An arginine stood midway along the target's binding face, its long, positively charged side chain reaching out from a helix. That target was the bacterial photosystem I assembly protein Ycf3, or possibly one domain of it, and its partner was a helical minibinder of 74 residues. The interfaces were built by a model, and their effects on binding were computed, never measured.

The target: MLYDSQGQYPKALPLYERALAIREASLGESHPSVATSLNNLAGLYKSQGQYPEALPLYERALAIREASLGESHPSVATSLNNLALLYKSQGQYPEALPLYERALAIREASLGESHPDVATSLNNLAGLYLSQGQYQEALPLVQRALNIMKDILGAAHPNTVIIANNLDYVKKHIK

The starting binder: SFKEELEALEDALEDIMASDGDEDEQLENLNFLMAKLLVMLDEAKNEEERKEIEDLVDKVDAIIEKIEKEREFQ

The predicted pose of the binder on its target:
Amino acid sequence: MLYDSQGQYPKALPLYERALAIREASLGESHPSVATSLNNLAGLYKSQGQYPEALPLYERALAIREASLGESHPSVATSLNNLALLYKSQGQYPEALPLYERALAIREASLGESHPDVATSLNNLAGLYLSQGQYQEALPLVQRALNIMKDILGAAHPNTVIIANNLDYVKKHIK
Amino acid sequence: SFKEELEALEDALEDIMASDGDEDEQLENLNFLMAKLLVMLDEAKNEEERKEIEDLVDKVDAIIEKIEKEREFQ
């Protein structure tokens, strides 16, 4: 099987590009499944540090999902989160912030304020503030994310533990 | 044969999902499996074969989306 190694990505890219072209031809270039393929190919470029190649693919996936599913669909929130993470990975925090905020708002409105995906968005937004040393802004977000995840998934769940560690980190830096 | 090839890809999916490897490796293996499925779909001889491949494509799509959501945590 193909493993995430630097020696495997260059050989696999033509196969992934052919697969995308096949999906486009069979389903149409604006089909939601094409957006999924674009998102996955963008993720592969991003993992190799090829951000200029990833960006237009994430943008196209977002545009397809907005047009085919609606601007408030949960899949749009996923695309916004992916774009935000790409900007954050490059230290482009002002570009990431509104994307994370929009993703949170979509998930709150479509899934409810206590949904685990809302907690994910809260944790990611808090992480953006933490990357900038903005601990006071991160604190309420991490606390709310922890409360949701604890209630739904339990204290021992790996994602709950990650958020709890983030809260401890934030509290240490505020004092 | 077609049936043997499809069964091998279904077995590969089971192996990927049963592995204790990290989610990055799992996701890469799933994306590679998807690419092989889509090539197989392009080469399908009839509608029955297309439907069987499409069903597995849909299943793998759903799994990939679930894993990508779980990986949003840092």
């Amino acid at each position: 099987m193909l493993y995430d190694s630097q020696g495997q990505y260059p050989k696999a890219l033509p196969l992934y590009e052919r697969a995308l072209a096949i999906r486009e031809a069979s389903l149409g270039e604006s089909h939601p499944s094409v957006a999924t393929s674009l998102n996955n190919l963008a993720g592969l470029y991003k993992s190799q540090g090829q951000y200029p190649e990833a960006l237009p693919l994430y943008e196209r996936a977002l545009a397809i999902r907005e047009a085919s599913l609606g601007e408030s669909h949960p899949s749009v929130a996923t695309s916004l989160n992916n774009l935000a993470l790409l900007y954050k990975s490059q230290g482009q925090y002002p570009e990431a912030l509104p994307l994370y905020e929009r993703a949170l708002a979509i998930r709150e409105a479509s899934l409810g304020e206590s949904h685990p995906d809302v907690a994910t968005s809260l944790n990611n937004l808090a992480g953006l503030y933490l990357s900038q040393g903005q601990y006071q802004e991160a604190l309420p977000l991490v606390q709310r994310a922890l409360n949701i995840m604890k209630d739904i998934l339990g204290a021992a769940h790996p994602n709950t533990v990650i958020i709890a560690n983030n809260l401890d980190y934030v509290k240490k830096h505020i004092k | 044969s077609f049936k043997e090839e499809l069964e091998a890809l279904e077995d590969a999916l089971e192996d990927i999902m049963a592995s204790d490897g990290d989610e990055d490796e799992q996701l890469e293996n799933l994306n590679f499996l998807m690419a092989k499925l889509l090539v197989m779909l392009d080469e399908a001889k009839n509608e029955e074969e297309r439907k069987e491949i499409e069903d597995l494509v849909d299943k793998v799509d759903a799994i990939i989306e679930k894993i990508e959501k779980e990986r949003e945590f840092q």

That arginine was Arg23. The binder's second and third helices lay on either side of it, and the binder's tail reached toward the target's Asn81 and Thr120. Each step mutated the best binder so far, our working design, and was compared with it.

## Step 1: E28R+E72L

We began with two binder glutamates. Glu28 hydrogen-bonded to the target's Tyr9, while Glu72, in the tail, touched Asn81 and formed a salt bridge with Arg107. As a result of E28R+E72L, predicted affinity was essentially neither gained nor lost, so the starting binder stayed.

Arg28 now rested against the target's Ser5 and Ser47. Leu72 settled around the target's Thr120 and Ile162, but displaced some contacts of the binder's Phe73, probably making an even trade.

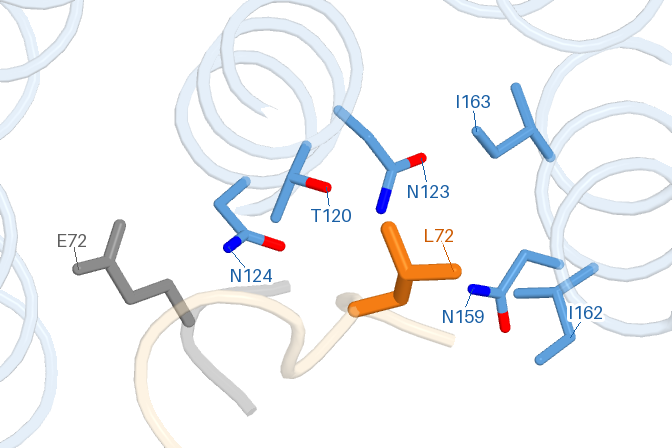
E72L near the target's Thr120, Ile162 and Ile163, with the old binder laid onto the new pose: old side chain gray, new one orange, target residues blue. The close-ups each come from a single predicted structure, whose polar contacts are dashed; the text goes by what most predictions agree on, which may be fewer bonds.

## Step 2: E25R+E65K

The binder's Glu25 grazed the target's Tyr3, and Glu65 hydrogen-bonded to its Thr36. When E25R+E65K was introduced, the modelled complex was far weaker.

No reliable pose emerged. Reversing two charges may have hurt near the target's arginines, but there were no new contacts to inspect.

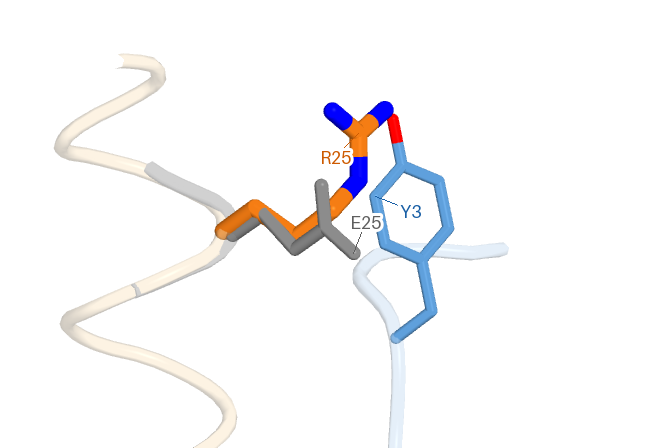
E25R beside the target's Tyr3, with the variant laid onto the earlier pose.

## Step 3: E25F+N29M+D61W+I64Q

Of these four binder residues, Asp61 had the substantial contact, a salt bridge with the target's Arg23. Glu25 and Asn29 brushed the target's N-terminus, and Ile64 its Asn40. With all four mutations, the computed verdict was severe impairment.

The binder could not be placed with confidence. Tryptophan cannot pair charges with arginine, which made D61W one suspect among four.

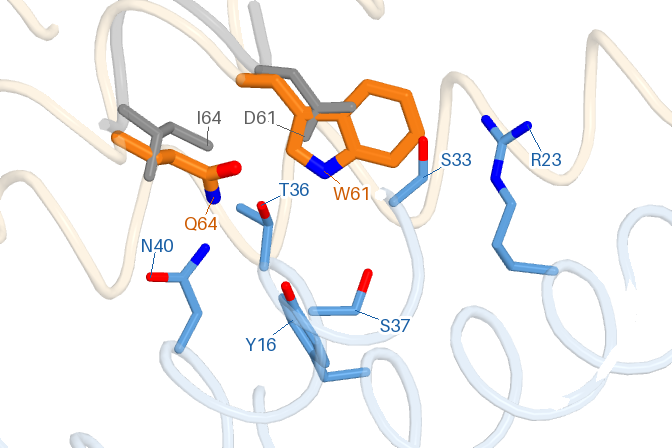
D61W and I64Q near the target's Arg23, Thr36 and Asn40.

## Step 4: E25M+F73N

The binder's Glu25 lay at the fringe, whereas Phe73 nestled among the target's Thr120, Asn123, Met149, Asn159, Ile162 and Ile163. From what the model said, E25M+F73N likely diminished binding greatly.

The pose became uncertain. A small polar amide plausibly could not cover that partly greasy patch as the ring had.

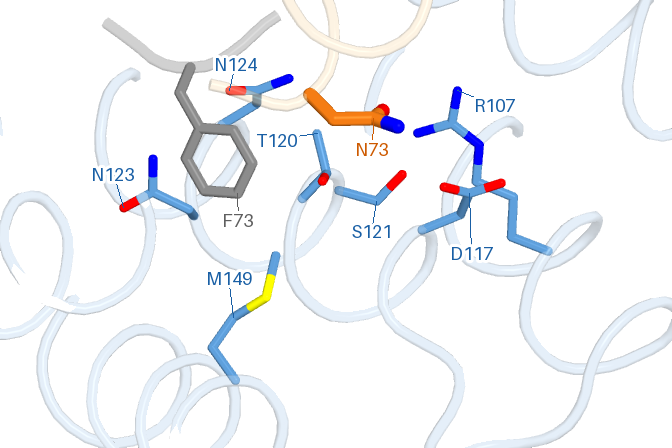
F73N near the target's Thr120, Asn123 and Met149, with the variant laid onto the earlier pose.

## Step 5: F32Y+E65D+E68K+E72P

The binder's Phe32 lay against the target's Leu2 and Leu15, while Glu65, Glu68 and Glu72 made polar contacts with Thr36, Asn39 and Arg107, respectively. As a result of these mutations, much predicted affinity was lost.

No dependable arrangement appeared. Two negative charges had gone and proline had constrained the tail, so there were several possible causes.

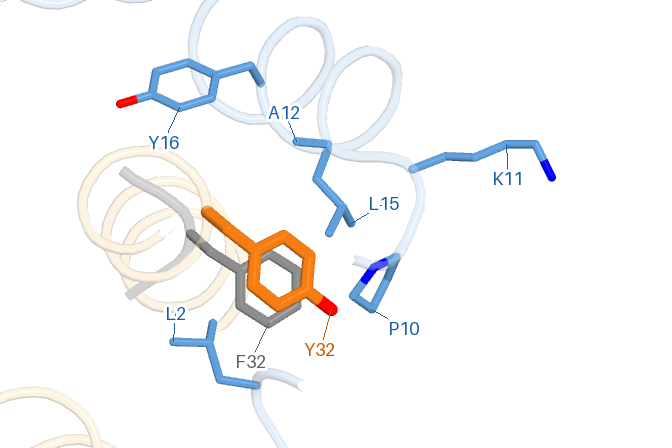
F32Y among the target's Leu2, Leu15 and Tyr16.

## Step 6: E28Q+N31S+L38D+E68Q

The binder's Glu28, Asn31 and Glu68 hydrogen-bonded to the target's Tyr9, Asn40 and Asn39, respectively, and Leu38 leaned on Ala19 and Arg23. When all four were replaced, the complex was predicted to be much weaker.

Without a trustworthy pose, we could not divide the blame.

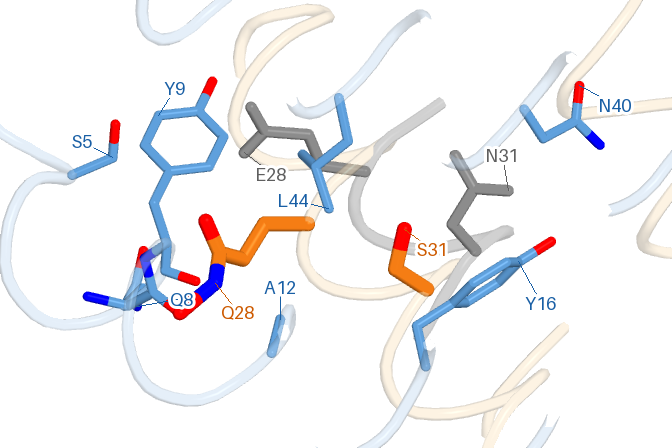
E28Q and N31S near the target's Tyr9, Tyr16 and Asn40.

## Step 7: A12P+V57W+E72H+F73S

The binder's Ala12 had no steady partner, and Val57 skimmed the target's Arg23. Glu72 and Phe73 held the tail's salt bridge and hydrophobic contacts. With this set introduced, the predicted verdict was heavy impairment.

The model found no convincing placement. Both tail contacts were at risk, and proline, lacking a backbone NH, may also have disrupted the first helix.

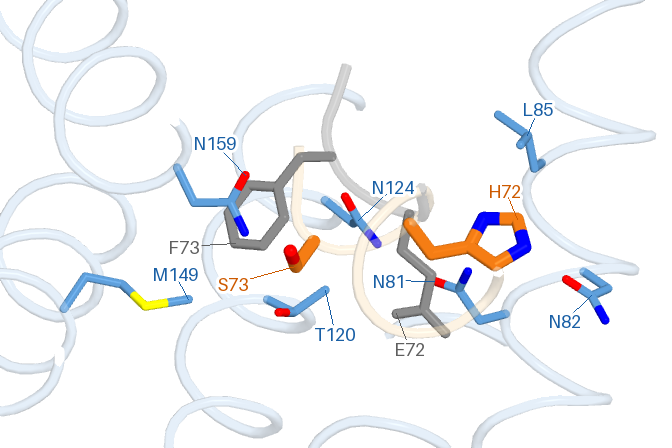
F73S and E72H near the target's Asn81, Thr120 and Met149, with the variant laid onto the earlier pose.

## Step 8: F32Y+E72D

These mutations added a hydroxyl to the binder's Phe32, beside the target's Leu2 and Leu15, and shortened Glu72, the partner of its Arg107. According to the model, F32Y+E72D likely enhanced binding, and this became the working design.

Tyr32 additionally reached the target's Tyr3 and Tyr16. Asp72 kept the salt bridge, hydrogen-bonded to the target's Asn81 and, through its backbone, to Asn124. Each mutation apparently preserved useful chemistry while extending its contacts, though neither was tested alone.

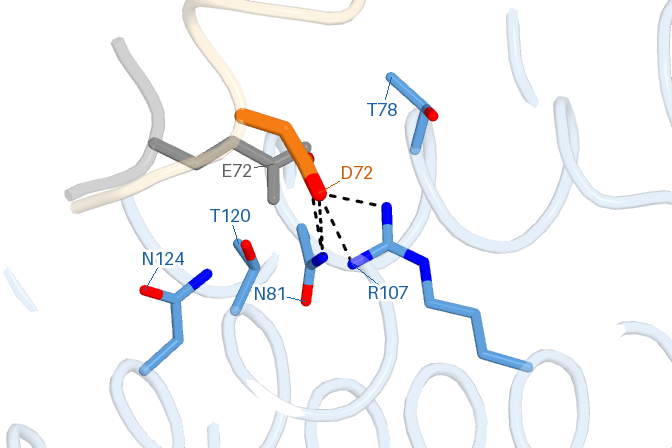
E72D among the target's Asn81, Arg107, Thr120 and Asn124.

## Step 9: L38D+D72V

The binder's Leu38 touched the target's Ala19 and Arg23, and Asp72 held the polar network around Arg107. As a result of L38D+D72V, predicted affinity was lost, and we kept the working design.

Asp38 gained a salt bridge to the target's Arg23. Val72, however, moved toward the target's Ile162 and Ile163, and the binder's Glu68 lost a salt bridge with the target's Arg65. Those losses probably outweighed the gain.

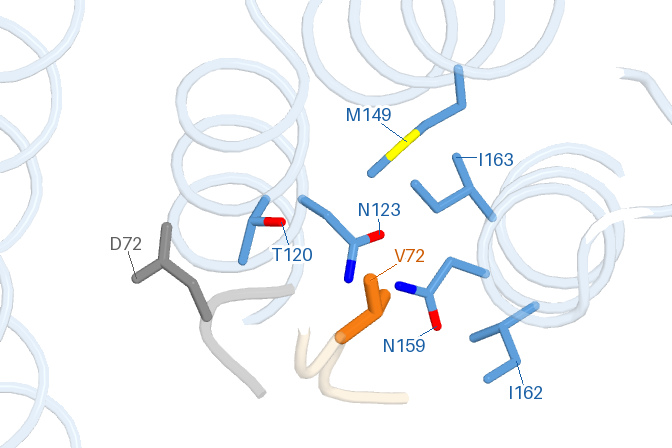
D72V near the target's Asn159, Ile162 and Ile163, with the old binder laid onto the new pose.

## Step 10: A8M+I16V+F73N+Q74T

The binder's Ala8 grazed the target's Met1, and Ile16 touched its Leu2. Phe73 occupied its usual patch, while Gln74 hydrogen-bonded to the target's Asn81, Tyr100 and Asn124. When these mutations were introduced, the computed complex was far weaker.

The pose was unresolved, perhaps because two well-connected tail residues had shrunk together.

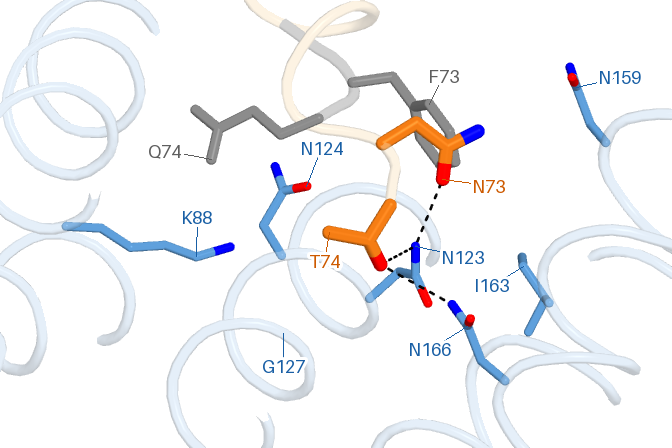
F73N and Q74T near the target's Asn123, Asn124 and Ile163.

## Step 11: E68Q+F73H

The binder's Glu68 hydrogen-bonded to the target's Asn39 and paired with its Arg65, while Phe73 still lay by Ile162 and Ile163. With E68Q+F73H, the modelled verdict was marked impairment.

No credible pose formed. Glutamine removed a charge and histidine made the ring more polar, and this pair could not tell us which mattered.

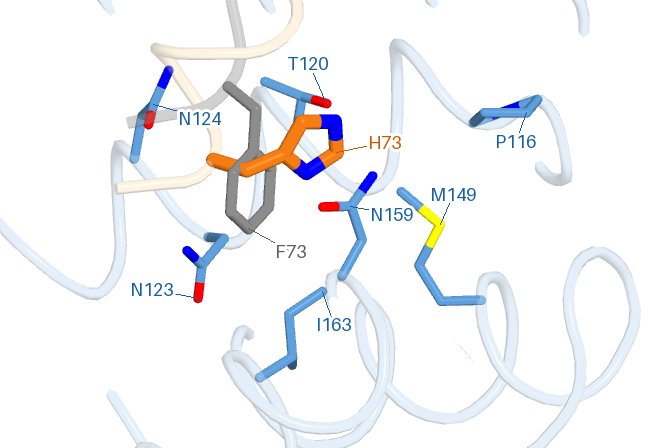
F73H near the target's Thr120, Asn123 and Ile163.

## Step 12: N31S+M34D+L38D+E70Q

The binder's Asn31 contacted the target's Tyr16 and Asn40. Met34 just reached the target's Arg23, Leu38 rested on it, and Glu70 had no regular partner. From what the model said, these mutations likely enhanced binding greatly, and all four entered the working design.

Asp34 and Asp38 both formed salt bridges with the target's Arg23, and Asp34 also hydrogen-bonded to its Asn40. Ser31 kept the earlier contacts, and Gln70 remained unengaged. Arginine's guanidinium group can engage several carboxylates, so surrounding it with acids was the likeliest explanation. L38D had also appeared in two losing steps, so its companions evidently mattered.

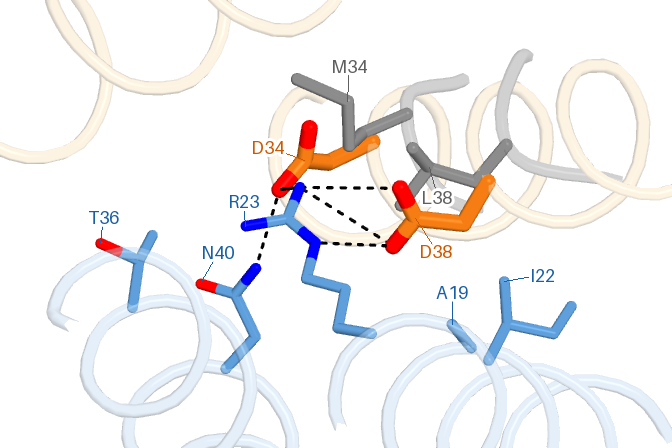
L38D and M34D near the target's Ala19, Arg23 and Asn40.

## Step 13: E28G+Y32L

The binder's Glu28 now touched the target's Ser5, and Tyr32 spread across its Tyr3, Ala12, Leu15 and Tyr16. As a result of E28G+Y32L, predicted affinity fell sharply.

Leu32 retained only a backbone hydrogen bond to the target's Tyr16, which Gly28 scarcely reached, and the binder's Glu68 lost its polar contacts. Leucine probably could not replace the broad ring, and glycine may have loosened the helix.

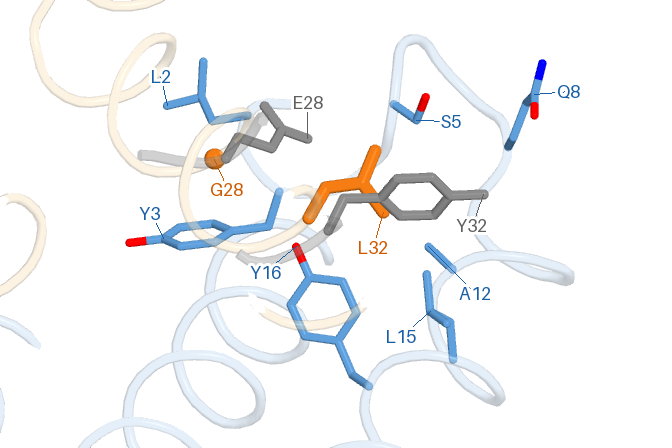
Y32L and E28G near the target's Tyr3, Ser5, Leu15 and Tyr16.

## Step 14: K69R+F73H

The binder's Lys69 formed a salt bridge with the target's Asp117, and Phe73 sat between its Thr120 and Ile163. When K69R+F73H was introduced, the modelled complex was tighter, and both mutations joined the working design.

Arg69 kept the bridge and added a backbone hydrogen bond to the target's Arg107. His73 moved to the target's Asn81, Leu85, Tyr100 and Asn124, hydrogen-bonding to Tyr100. A polar ring seemed to suit this neighboring site, although the binder's Glu68 and Asp72 gave up polar contacts. Given step 11, histidine's value probably depended on its surroundings.

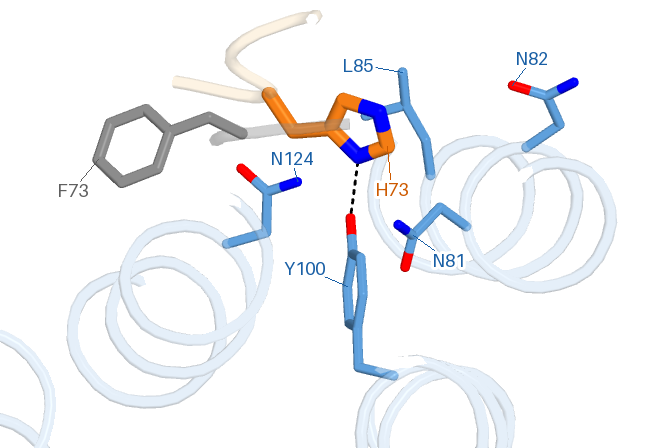
F73H among the target's Asn81, Leu85, Tyr100 and Asn124, with the old binder laid onto the new pose.

## Step 15: L33Y+D38E+E65L+R71F

The binder's Leu33 brushed the target's Tyr3, Asp38 paired with Arg23, and Glu65 hydrogen-bonded to Ser75. The binder's Arg71 sat near a like charge, the target's Lys46. With these four replaced, the computed verdict was severe impairment.

The binder had no settled pose. Any relief of repulsion may have been outweighed by lengthening the acid at 38 or removing the one at 65.

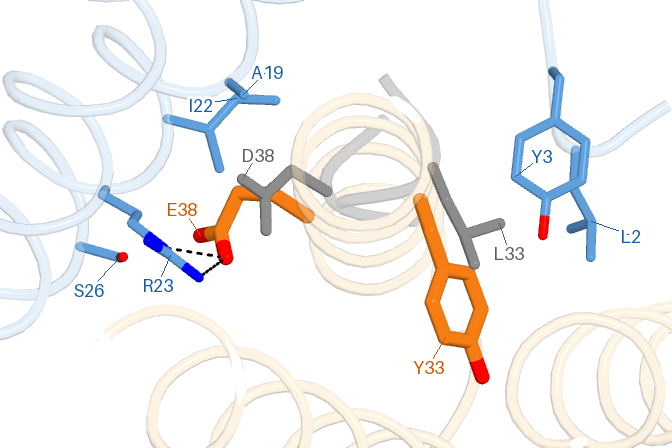
D38E and L33Y near the target's Tyr3, Ala19 and Arg23.

## Step 16: E28Q+E68Q

Both binder glutamates now made only glancing contacts, Glu28 around the target's Ser5 and Glu68 around its Asn39 and Arg65. By the model's account, E28Q+E68Q likely diminished binding greatly.

The binder adopted a different pose, with Gln28 hydrogen-bonded to the target's Asn123 and Asn166, and Gln68 just reaching its Ile162. The faint original contacts did not explain this, though the charges may have helped orient the binder.

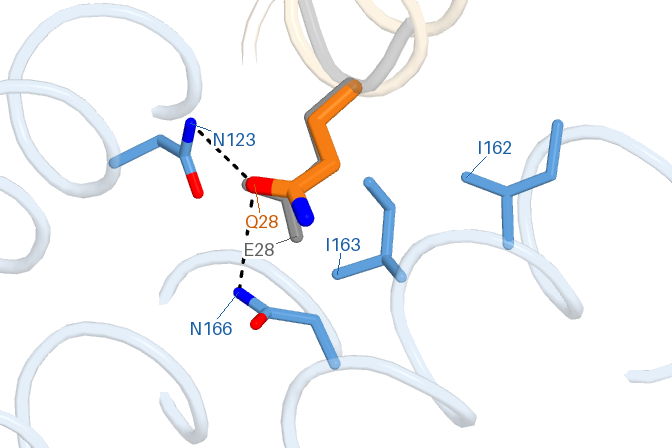
E28Q near the target's Asn123, Ile163 and Asn166, with the old binder laid onto the new pose.

## Step 17: E25V+N29K

The binder's Glu25 had no steady contact, while Asn29 touched the target's Tyr3 and hydrogen-bonded to its backbone. As a result of E25V+N29K, predicted affinity was about unchanged, and the working design stood.

Neither new side chain engaged the target consistently, suggesting that this peripheral hydrogen bond contributed little.

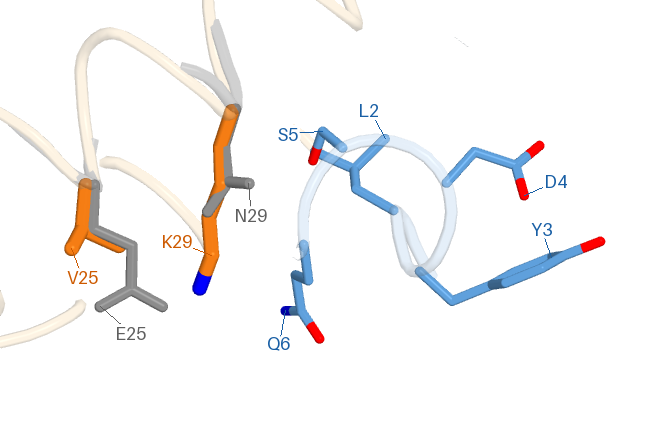
N29K and E25V near the target's Tyr3, Asp4 and Ser5.

## What the target favored

The best design overall came from step 14 and carried N31S+F32Y+M34D+L38D+K69R+E70Q+E72D+F73H. It had a confidently modelled interface and was predicted to bind far better than the start.

Its sequence: SFKEELEALEDALEDIMASDGDEDEQLENLSYLDAKLDVMLDEAKNEEERKEIEDLVDKVDAIIEKIERQRDHQ

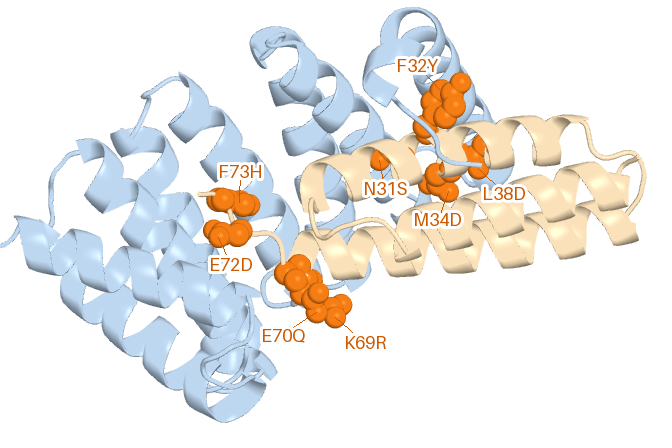
The whole final complex, with the target pale blue, the binder pale orange and side chains that differ from the start as orange spheres.

The predictions favored acids facing the target's arginines: aspartates at binder positions 34, 38 and 61 around Arg23, and Asp42 and Glu43 beside Arg18. They favored an aromatic ring at 32, with small Ala35 nearby, over the target's Leu15 and Tyr16, and a hydrogen-bonding side chain at 31 for its Asn40. Toward the tail, they favored a positive residue at 69 opposite the target's Asp117 and a ring at 73, best of all histidine beside the target's Tyr100, in company with Arg69.

Since mutations always came in groups, the warnings were inferences. The predictions argued against leucine at 32, asparagine or serine at 73, and replacing Glu65 or Glu68, while no variant improved by giving up the acid at 72. Overall, they favored matching this target's charges while keeping rings against its mixed polar and greasy patches.